The target is a DUF3768 domain-containing protein from Pseudomonadota.

Target sequence: MGFDDEVDAARRRLEAALAVKDEPFDDLAALQALLPRIQAKIQSRRLTFQLGGDDDETSIEIVHVERDEALGFIFADDGEYVFESNHEEFFDDFVDEDADSFTLRLYETLRSDLPKYEVETKG

Starting minibinder sequence: RRRYSRRARIIEELVREFRRRYRRYARRGISLSRVINRLIRIFYEVGLRSRRDIRLIRRLIRRIFFRN

Co-folded model of the target and the binder:
Amino acid sequence: MGFDDEVDAARRRLEAALAVKDEPFDDLAALQALLPRIQAKIQSRRLTFQLGGDDDETSIEIVHVERDEALGFIFADDGEYVFESNHEEFFDDFVDEDADSFTLRLYETLRSDLPKYEVETKG
Amino acid sequence: RRRYSRRARIIEELVREFRRRYRRYARRGISLSRVINRLIRIFYEVGLRSRRDIRLIRRLIRRIFFRN
């Protein structure tokens, strides 16, 4: 099977996998409810958590204050909370359907890995 | 014991498949950039076009084809 045929087959497979559509979630409401939980649990002067997003997608941005840099983003996706890292060598992505459990994992990830990121990328 | 989003898993599996096939494509004269551009195109064609989708796809391609 040639390259072009394999690309066409991949497109069809991808379309089928993504065609499993659920009812739309209200990502904004979900993230609005999550934000104060994160802010209460992760009280760090080095980080801010900001609700934002682009045209089609709301996110909570995790910003390193001193570096003015987004470390990653939080999304509400199909009834799950998703952390997507901008620095995968330091912070792993993860998913959780429970807001409190998600917040705890985020706290643990940042507590253990933020110091390593700060030391190793200082410059 | 980390769990990744469903969307990320679907995209990652496909990128890894083409990475595994790449040696065969290269022997047939197909460049790495052509493979990557066709993957990006099919992701776009199936509706993975949001800023989040683009960031995710770019990160996975970088990790899988270029080793971070």

All structures and outcomes here are computed rather than measured, with a model's score for the interface standing in for binding.

The first step pairs F18M with R59G in the binder, and predicted binding is weaker. F18, in helix 1, had rested against target F3, V7 and A10. R59, in helix 3, had touched target E88, hydrogen-bonded to the S85 backbone and formed a salt bridge with D93. Either loss could matter, but the variant cannot be placed reliably. The starting design remains the parent sequence, on which new mutations are made.

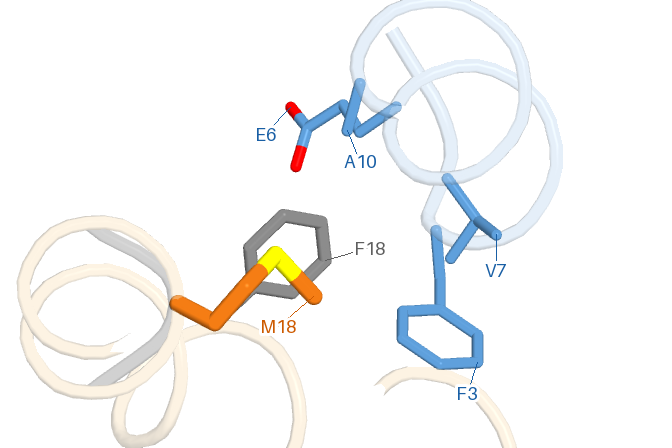
F18M is overlaid on the earlier pose, with the old side chain gray, the new one orange, and target F3, E6, V7 and A10 blue. Each close-up shows one of several predicted models, with close polar atoms joined by dashes; only those that persist from model to model count as bonds in the text.

Next, R2P with R21N leaves the score about level. In the binder's opening loop, proline trades a salt bridge with target D92 for packing against A76, G79, E80 and Y81, and its neighbors gain contacts. In helix 1, N21 only grazes target E6, formerly a salt-bridge partner. Gains and losses may cancel, and neither mutation is kept.

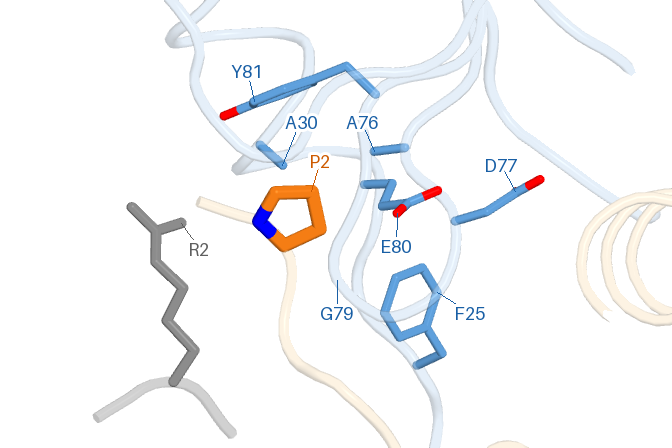
R2P is shown near target A76, G79, E80 and Y81, with the old binder laid onto the new pose.

R51E, in helix 3, is superior by the score. The arginine had only brushed target D54, and glutamate puts a like charge beside it, so the local contact does not explain the gain. Elsewhere, binder R7 gains a salt bridge with target E57, which may help, although binder D53 also nears that acid. R51E joins the parent sequence.

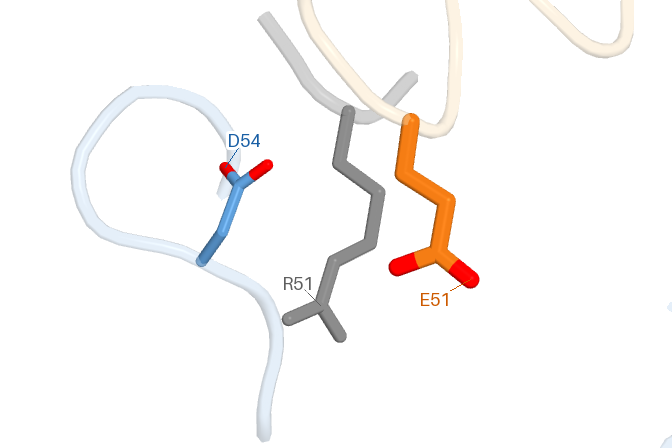
R51E is shown beside target D54.

I10V, in helix 1, weakens predicted binding and is dropped. Valine still meets target A17 and also touches target L14, but the pose moves, and binder Y4, S5 and R6 lose their contacts. Being one carbon smaller may change how this helix seats.

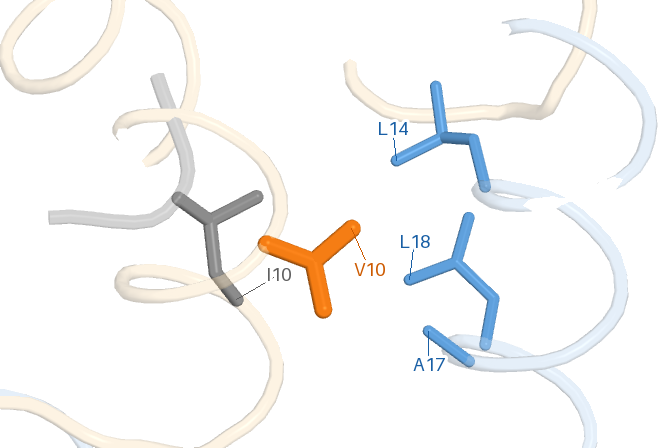
I10V is shown with target L14, A17 and L18.

With R59K, predicted binding is much stronger. Lysine keeps the positive charge and the same contacts with target S85, E88 and D93. Elsewhere, binder R2 gains a salt bridge with target E80, binder R3 settles against target D93, and binder I42 exchanges target A10 for V7. The slimmer side chain may let the opening loop fit better, though that is an inference. R59K is carried forward.

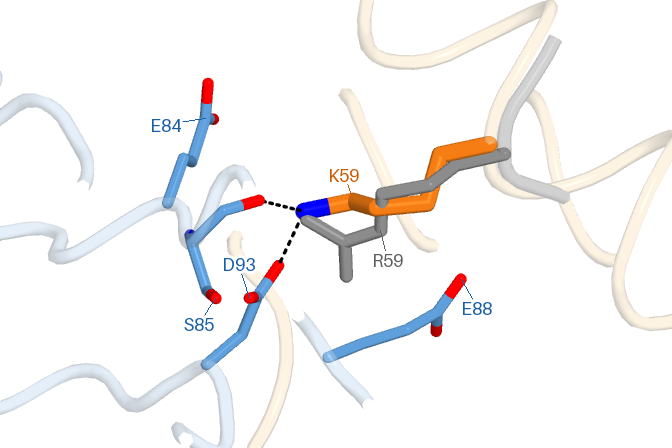
R59K is shown among target E84, S85, E88 and D93.

I10L makes no clear difference to the score. Isoleucine in the current parent sequence touches target A17 and L18, while leucine touches only A17. Unlike valine, leucine preserves the hydrophobic volume, which may be why it is tolerated. The parent sequence stays as it is.

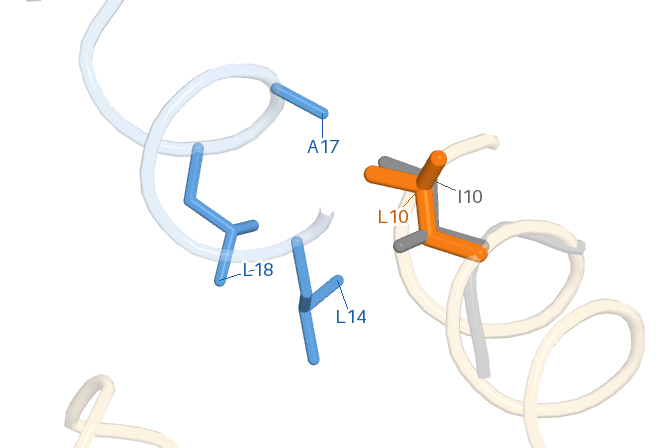
I10L is shown near target L14, A17 and L18.

R21N alone also scores about the same and is not kept. It removes the salt bridge with target E6, and binder Y25 stops packing against that residue. It also takes a positive charge away from target R13, so lost attraction may be offset by relieved repulsion.

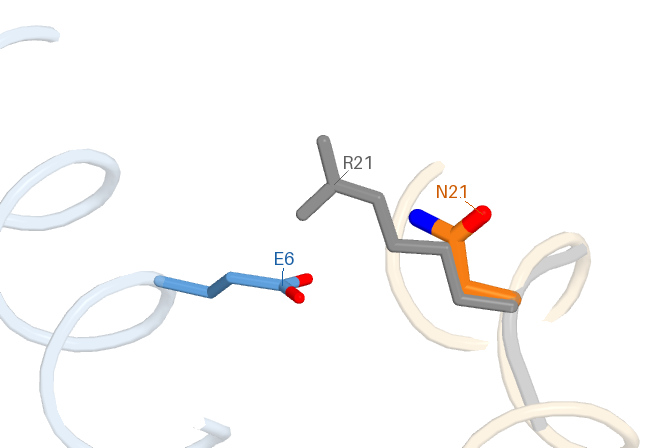
R21N is shown beside target E6.

Combining R21N with R58D leaves predicted binding essentially unchanged. Position 58, in helix 3, has no lasting target contact with either charge, consistent with its indifference. N21 again lets go of target E6, which binder R28 now pairs with, while binder L14 and Y25 lose some packing. Neither mutation is adopted.

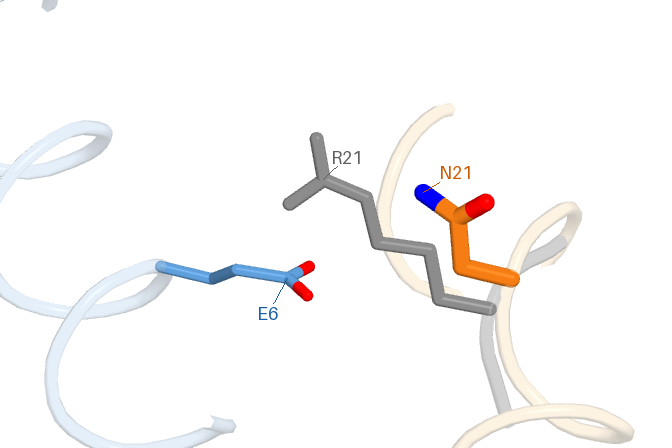
R21N, from the double mutant, is shown with target E6.

R52L, in helix 3, is far inferior by the score and is discarded. The arginine had lain against target E57, F75 and E84 and formed salt bridges with D77 and E84. Leucine is shorter and uncharged, and the variant has no dependable pose. This acidic patch on the target's strands appears to need a long, positive side chain.

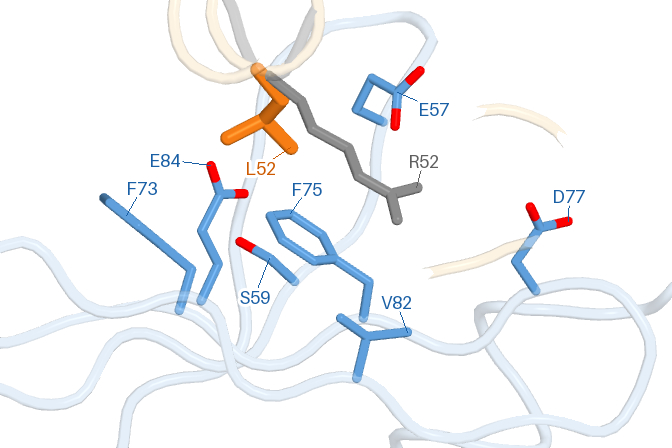
R52L is shown with target residues including E57, F75, D77 and E84.

The next step joins I10L to R63L, and predicted binding is stronger. L10 touches target A17 and L18, just as isoleucine did. In helix 3, R63 had hardly reached target E88, whereas L63 packs against it, plausibly along the glutamate's nonpolar stem. Since I10L alone was neutral on the same parent sequence, R63L probably supplies the gain, alone or in concert with it. Both are kept.

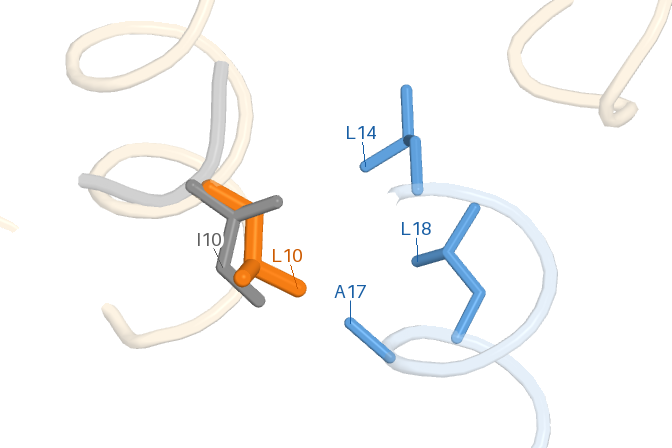
I10L, from the double mutant, is shown with target L14, A17 and L18.

R38A, in helix 2, scores on a par with the parent sequence and is set aside. Alanine still touches target F3 and V7 but gives up the salt bridge with D4, and binder L14 and R21 lose some packing. That bridge seems to add little, as is common for charge pairs exposed to water.

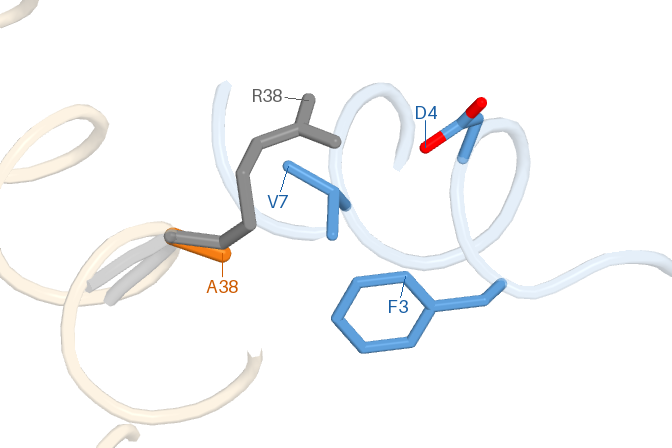
R38A is shown near target F3, D4 and V7.

Y4R, in the opening loop, is inferior by the score and is rejected. Tyrosine's packing against target D93 gives way to a salt bridge, and binder R3 loses its own packing there. A new charge pair, it seems, need not repay the loss of a well-placed ring.

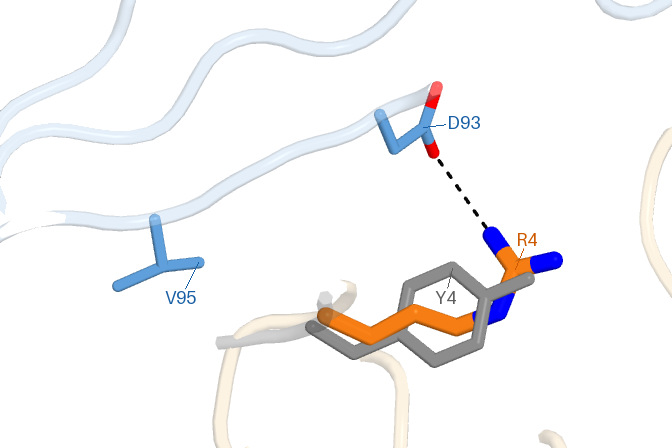
Y4R is shown beside target D93 and V95.

With Y4F, predicted binding holds steady. Phenylalanine lies against target D93 as tyrosine does. Together with the previous step, this suggests that the ring matters and the hydroxyl is dispensable. The parent sequence retains Y4.

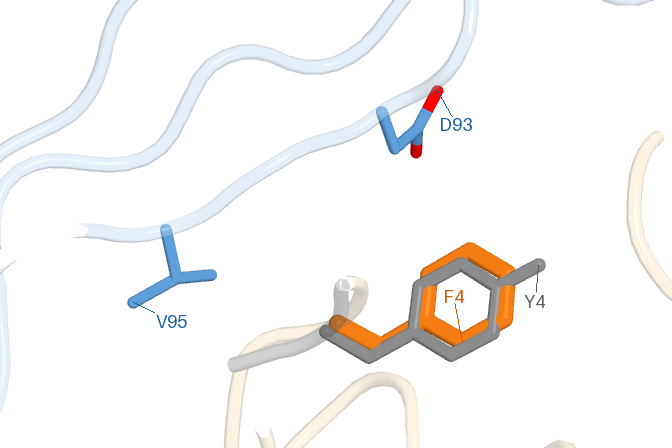
Y4F is shown beside target D93 and V95.

V35T and I42R, both in helix 2, make predicted binding much weaker. V35 had packed against target F3, and I42 against target V7 and R11. Threonine brings a hydroxyl to a nonpolar contact, while arginine brings bulk and a charge that target R11 could repel. With no trustworthy pose and no single mutants, the cause cannot be assigned. Both are dropped.

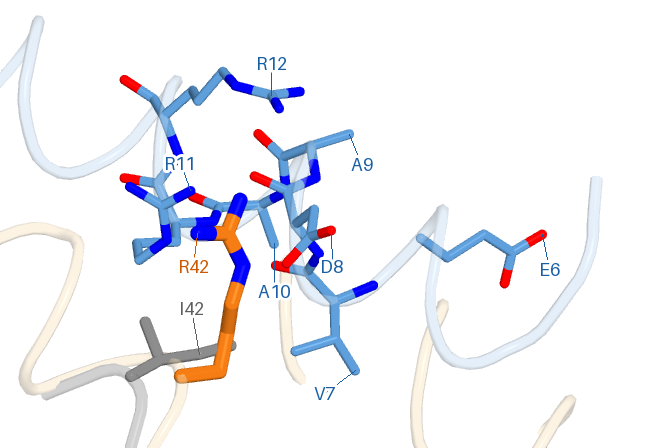
I42R is overlaid on the earlier pose, near target V7, A10 and R11.

R34L, also in helix 2, has little effect on the score and is not retained. Leucine preserves the packing against target F3 and loses the salt bridge with D4. As at position 38, the nonpolar contact appears to be enough.

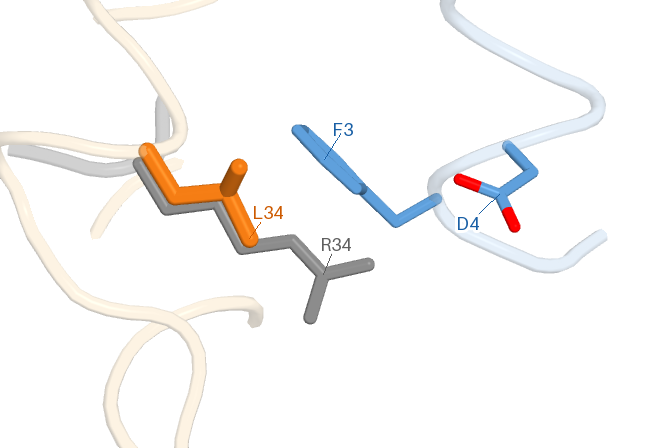
R34L is shown with target F3 and D4.

L48S together with E51L is far inferior by the score. L48, in the loop before helix 3, had covered target L18. E51, though close to the like charges of target D54 and D55, had made a backbone hydrogen bond with D55. Neither replacement holds a contact, the binder shifts, and its R2 and R3 lose interactions with target E80, V95 and D92. Either mutation could be responsible, and neither is kept.

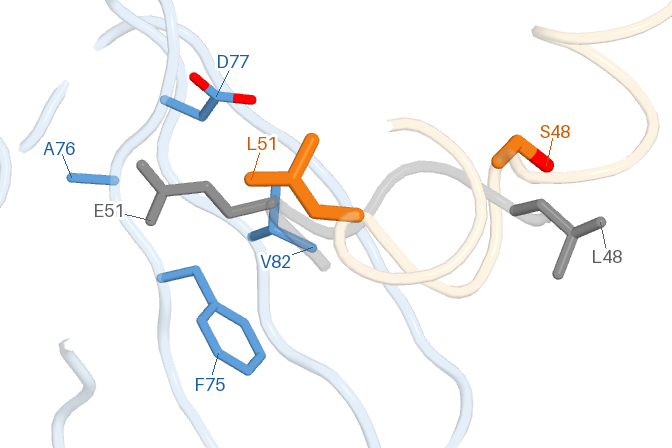
E51L and L48S are shown with target F75, A76, D77 and V82, with the old binder laid onto the new pose.

The best design overall carries I10L, R51E, R59K and R63L. Its interface is confidently modelled, and its predicted binding is much stronger than that of the start.

Final sequence: RRRYSRRARLIEELVREFRRRYRRYARRGISLSRVINRLIRIFYEVGLRSERDIRLIRKLIRLIFFRN

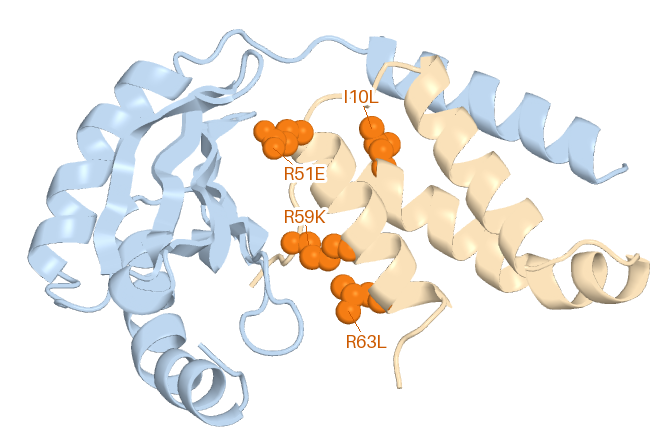
The whole final complex is shown with the target pale blue, the binder pale orange and the mutated side chains as orange spheres.

The predictions favor a binder that meets two different surfaces. Along the target helix bearing F3, V7, A10, L14, A17 and L18, they favor hydrophobic side chains: isoleucine or leucine at binder position 10, and probably F18, V35, I42 and L48, although these four were changed only in double mutants. Against the target's acidic strands and loops, they favor arginine at binder position 52, lysine at 59, an aromatic ring at 4 and probably leucine at 63. Glutamate is preferred to arginine at 51, for unclear reasons.

The salt bridges from binder positions 21, 34 and 38 each look dispensable when removed singly. The predictions argue against shrinking position 10, replacing R52 with a nonpolar residue or exchanging the ring at 4 for a charge, and, more tentatively, against putting polar side chains into the binder's hydrophobic face.